# A nanobody interface on the helices of a DUF2087 protein

Binding this site meant covering a greasy surface with charges set around it. The target, a DUF2087 domain-containing protein from Sphingomonadaceae, presented leucine, valine and isoleucine on neighbouring helices, close to glutamates and an arginine. Any partner had to reconcile nonpolar burial with the cost of taking water from charged groups. All structures and binding outcomes described here came from computer models of the complex, not from measurement.

Target sequence: MYADELQQELLALDTVLQDREVNRNERATILIAECLGSGPMPGPEIIDRLHQLGFNRRHVGIRLERDRGGPWRRTDDGHYQLNP

Starting nanobody (VHH), 122 residues: QVQLQESGGGLVQAGGSLRLSCAKSGRLIPITRMGWFRQAPGKEREFVAAIKRSDGRTNYADSVKGRFTILRDKGMNTAYLQMNSLEPEDTAVYYCAALLSVPGTGISLDFWGQGTQVTVSS

Numbering runs sequentially along each chain, without an antibody scheme. At the outset, the binder's framework V2 lay against target V16, while R27, I29 and P30 of CDR1 covered target A12, L13 and E34. In CDR3, L100, V102, T105 and I107 spread over target E26, T29, I30, A33 and P71. Binder L109, D110 and F111 met target V22, R20 and V16, respectively. Each step applied one or more swaps to the current lead, initially this design.

## The footprint of CDR1 and CDR3

The first step combined R27T in CDR1 with G104F in CDR3, and the predicted effect was strongly negative. Binder R27 had rested on target A12, and G104 had grazed target G70 and P71. The variant could not be placed reliably. A ring may have crowded the loop, or threonine may have been too short, but the swaps could not be judged separately. Both were dropped.

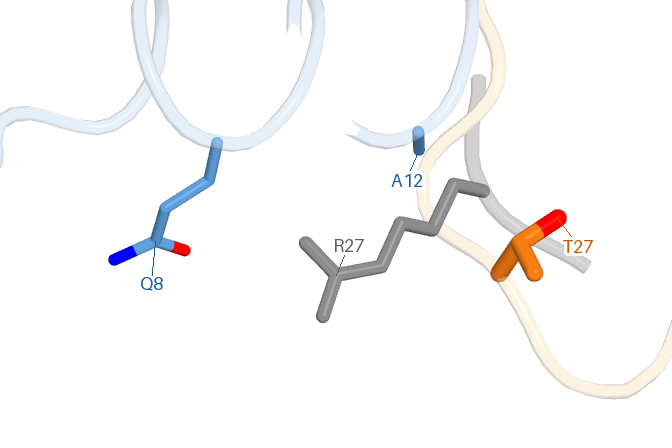
R27T beside target Q8 and A12, with the old side chain gray, the new one orange and target residues blue. In every panel, a dashed line is a polar contact in that particular model; the text goes by what most predictions agree on, which may be fewer bonds.

L100R, in CDR3, also had a large negative predicted effect. The leucine had packed against target I30, and with arginine no dependable pose emerged. Burying a charge against a hydrocarbon side chain was the likely cost, and leucine stayed.

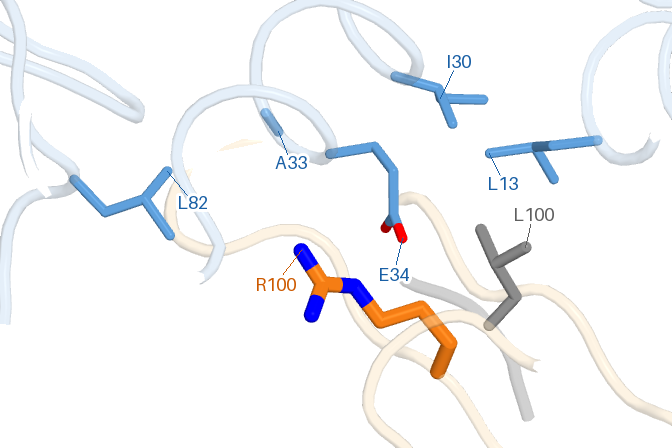
L100R among target L13, I30, A33 and E34.

For L28K in CDR1, the predicted effect was positive, and the variant became the current lead. Leucine had only brushed target E9, and lysine made no persistent contact, although binder R27 gained packing on target T15 and V16. Lysine may have suited an exposed position near an acidic surface, or let the loop settle differently.

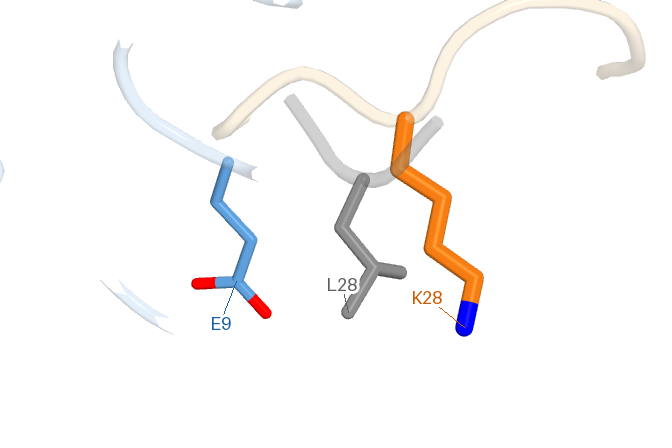
L28K near target E9.

Pairing I29K in CDR1 with L109I in CDR3 gave a sharply negative prediction. Binder I29 had covered target L13 and V16, and L109 had lain on target V22. No trustworthy pose remained, and the pair was discarded. Placing a charge on the nonpolar patch was the more drastic change, though this step alone could not assign the loss.

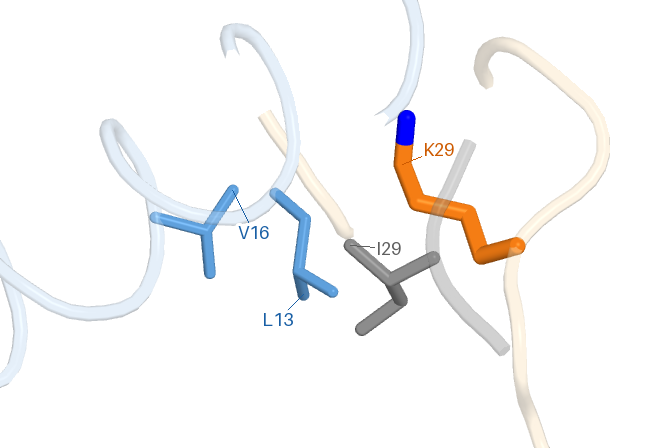
I29K, laid onto the earlier design's pose, with target L13 and V16.

## CDR3 beside the target's R20 and P71, with neighbouring CDR1 positions

K28F with L109I had a negative predicted effect and was not kept. Where lysine had lacked a steady partner, phenylalanine only skimmed target L13 and E34, and binder R27 lost its packing on target T15 and V16. I109 met target V22 as leucine had. In this arrangement of CDR1, the ring apparently found little to cover.

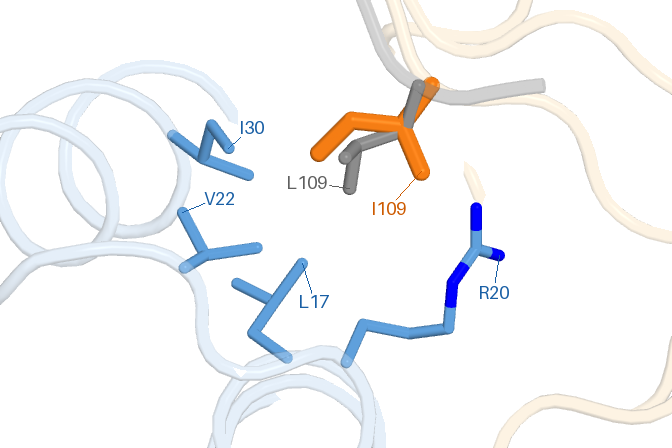
L109I with target L17, R20, V22 and I30.

The predicted effect of T105S with L109I, both in CDR3, was neutral, so the current lead stood. Serine preserved threonine's contact with target P71, and isoleucine preserved leucine's with target V22. This tolerance suggested that K28F had been the more likely source of the preceding loss.

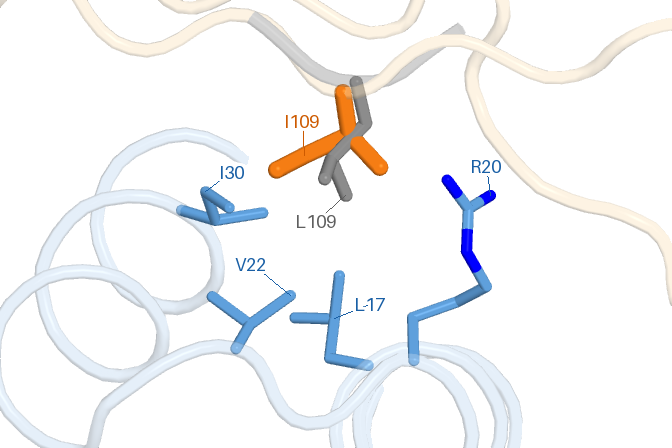
L109I alongside target L17, R20, V22 and I30.

G104I and F111Q together produced a strongly negative predicted effect and were set aside. Binder G104 had been at the margin of target G70 and P71, while F111 had packed on target V16 and R20. The variant had no reliable placement. A branched side chain could have strained the loop, and glutamine would have replaced a broad nonpolar face with a polar amide. Either might have been responsible.

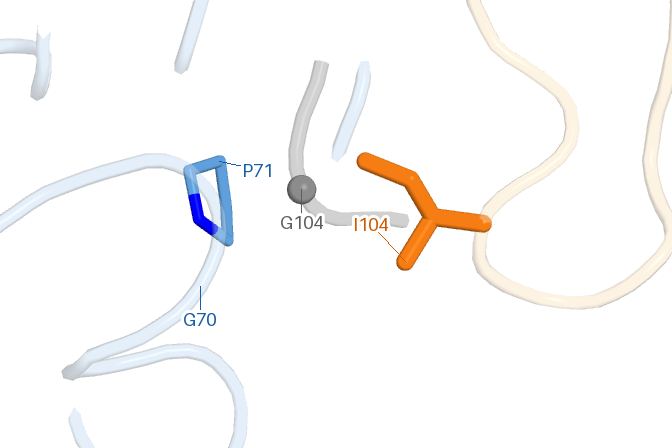
G104I, laid onto the earlier design's pose, near target G70 and P71.

With D110V in CDR3, the predicted effect was negative. Aspartate had formed both a salt bridge and a backbone hydrogen bond with target R20, and valine retained only the hydrogen bond. The charge pair seemed to contribute in this pose, and the current lead kept D110.

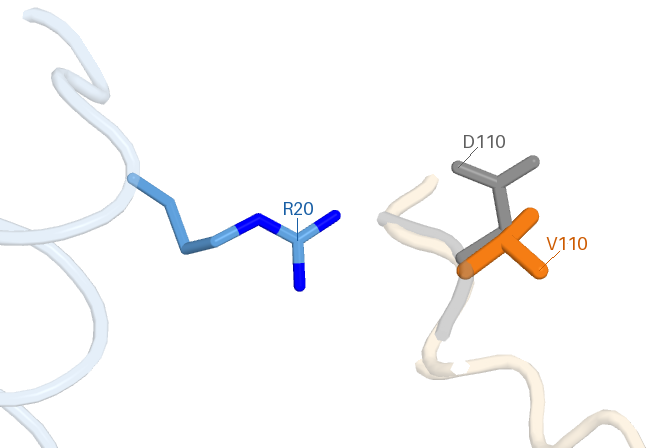
D110V beside target R20.

## CDR1 between the target's L13 and E34

I29K alone had a strongly negative predicted effect and was not adopted. Isoleucine's packing on target L13 and V16 gave way to a complex with no credible pose. This swap was therefore sufficient to explain the earlier loss with L109I, plausibly because the loop as it stood directed lysine at a nonpolar surface.

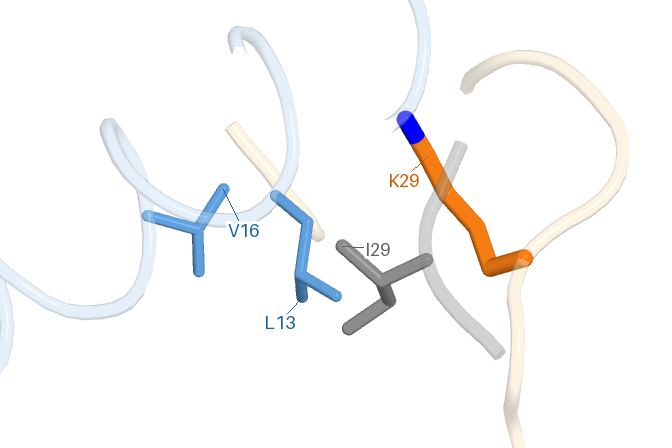
I29K, superimposed on the earlier design's pose, facing target L13 and V16.

When I29K was combined with P30V, the predicted effect was positive, and this variant became the current lead. Position 29 left target L13 and V16, with lysine packing on target E34 and G37 and making a backbone hydrogen bond to E34. Proline had touched target L13 and E34, whereas V30 covered target I30, A33 and E34 and also made a backbone hydrogen bond to E34. Binder K28 now reached target L13, while R27 lost its packing on target T15 and V16, and L109 its packing on V22.

Proline restricts the backbone and has no amide hydrogen to donate. Its replacement probably let CDR1 rearrange, turning lysine away from the greasy patch. P30V thus rescued I29K in the models, although it was never tried alone.

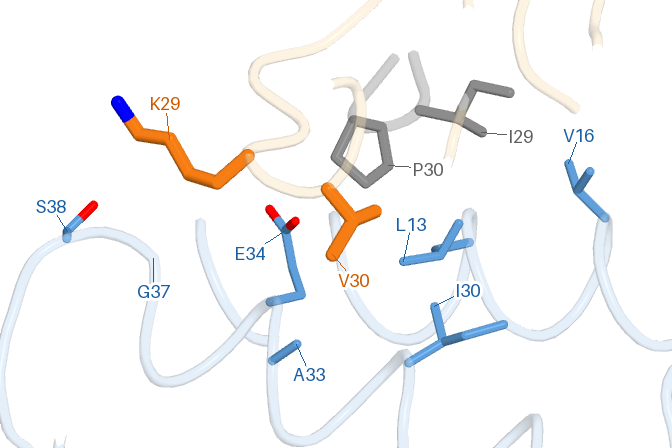
P30V and I29K with target L13, V16, I30, A33, E34 and G37.

Next came K28F with D110V, for a positive predicted effect, and both passed into the current lead. K28 had been salt-bridged to target E9 and packed on L13. Phenylalanine instead lay across target E9, A12 and L13, and binder V30 gained contact with L13. At position 110, valine kept the backbone hydrogen bond to target R20, and aspartate had no salt bridge to lose in this pose. Each swap had earlier appeared in an unfavourable variant. The rearranged interface may have given the ring a surface to cover and made the aspartate dispensable, but their shares of the gain were unresolved.

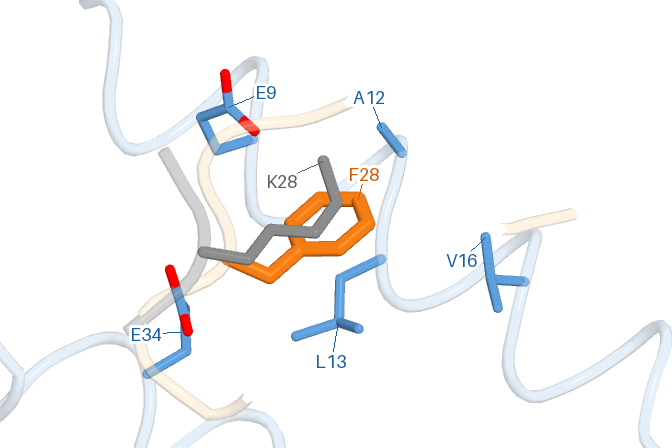
K28F with target E9, A12, L13, V16 and E34.

## The rim of the interface

R33E in CDR1 left the prediction essentially unchanged and was not carried forward. Neither side chain held a steady contact with the target, which probably explained why reversing the charge mattered so little.

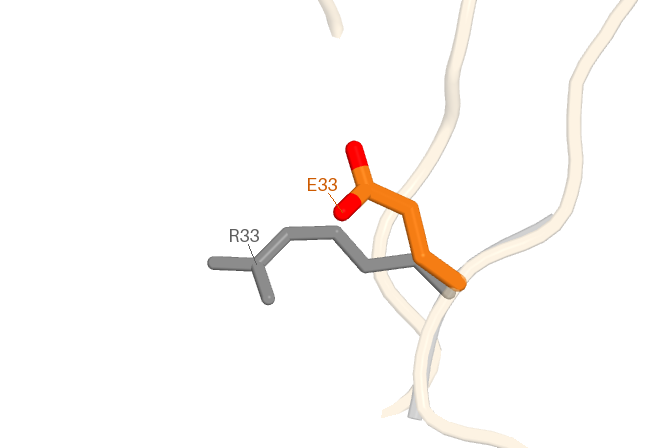
R33E, with no target residue close enough to be drawn.

The predicted effect of F28L with G104N was neutral, and the current lead remained. Leucine touched target L13 and E34 in place of the ring's E9, A12 and L13. Asparagine, where glycine had barely reached, packed on target G70 and hydrogen-bonded to its backbone. Meanwhile, binder V30 lost target L13 and binder F111 lost target R20. Gains and losses may have cancelled, but position 104 evidently could accept a side chain.

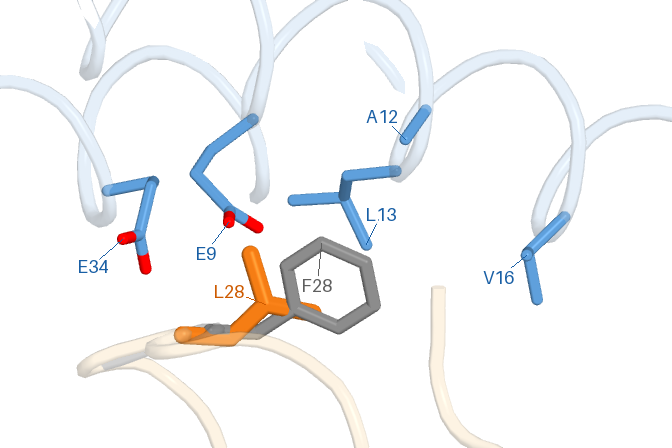
F28L with target E9, A12, L13, V16 and E34.

R27N made no appreciable predicted difference, and arginine stayed. A backbone hydrogen bond to target E9 gave way to glancing contact with E9 and E34, suggesting that this edge of CDR1 contributed little.

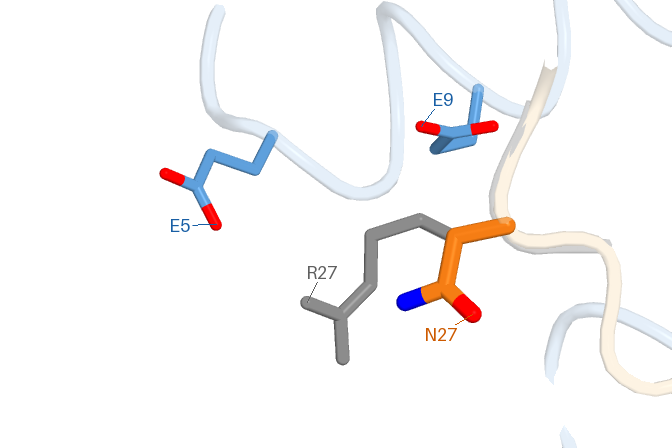
R27N near target E5 and E9.

Combining R33E with L109I was likewise neutral in prediction, and neither swap was retained. Position 33 still had no steady partner. Leucine had only brushed target L17, R20 and V22, and isoleucine added an equally light touch on target I30. A new salt bridge between binder R27 and target E5 brought no evident benefit.

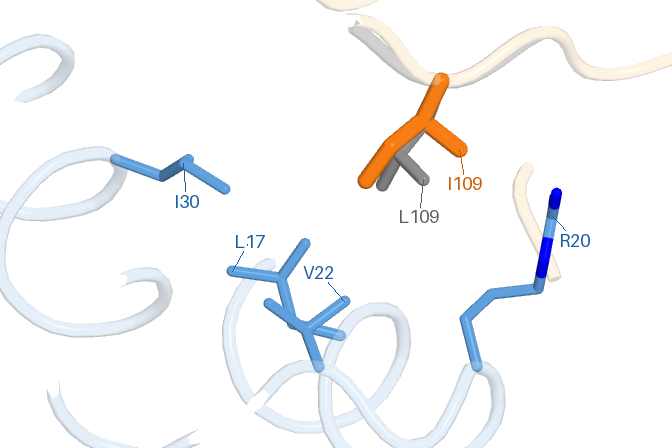
L109I near target L17, R20, V22 and I30.

T105S with L109I again had a negligible predicted effect, leaving the current lead in place. Serine met target P71 as threonine had, and position 109 stayed loosely engaged with target L17, R20 and V22, with isoleucine also grazing I30. These conservative swaps appeared to change too little surface to matter.

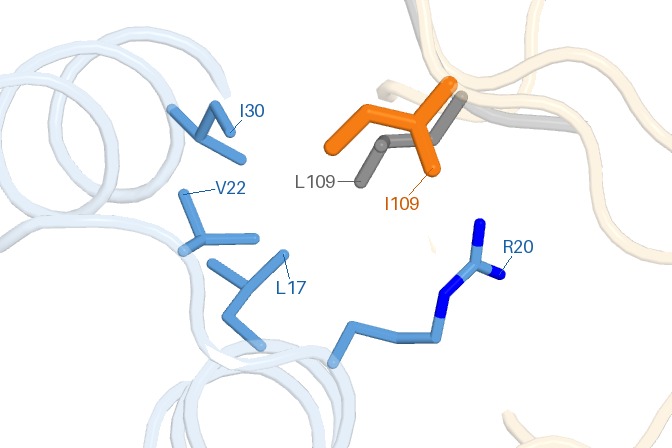
L109I next to target L17, R20, V22 and I30.

## What the target asked of a binder

The best design was the one formed by K28F and D110V, differing from the start by L28F, I29K, P30V and D110V. Its predicted binding was far better than the starting design's, and its interface was modelled with confidence.

Final sequence: QVQLQESGGGLVQAGGSLRLSCAKSGRFKVITRMGWFRQAPGKEREFVAAIKRSDGRTNYADSVKGRFTILRDKGMNTAYLQMNSLEPEDTAVYYCAALLSVPGTGISLVFWGQGTQVTVSS

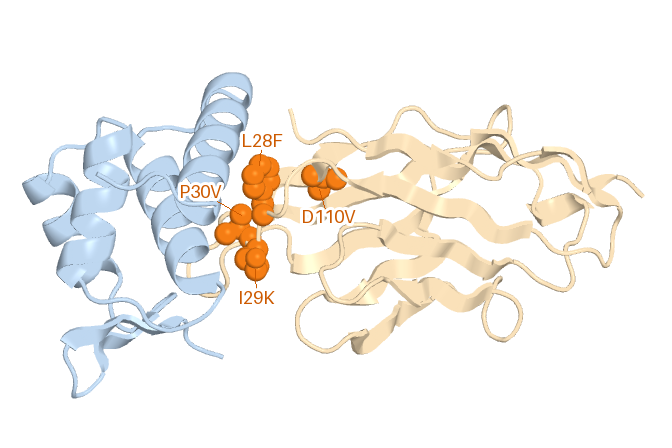
The final complex, with the target pale blue, the binder pale orange and side chains that differ from the start as orange spheres.

The predictions favoured nonpolar cover for target L13, V16, I30 and A33. In CDR1, this came from a large hydrophobic residue at 28 and valine at 30, with the backbone at 29 and 30 hydrogen-bonding to target E34. In CDR3, L100, V102 and I107 covered target I30, and F111 joined framework V2 on target V16. Of these last residues, only L100 was probed alone. Position 110 kept a backbone hydrogen bond to target R20, and its acidic side chain appeared useful only where it could form a salt bridge. Binder positions 27, 33, 105 and 109 tolerated modest changes or, at 33, a charge reversal.

The models argued against arginine at 100 and against lysine at 29 while proline remained at 30. They also gave reason for caution with bulky hydrophobic residues at 104 and a polar residue at 111, though these were seen only in combinations. Above all, they favoured choosing CDR1 residues together, since the preferred side chain at one position depended on its neighbours.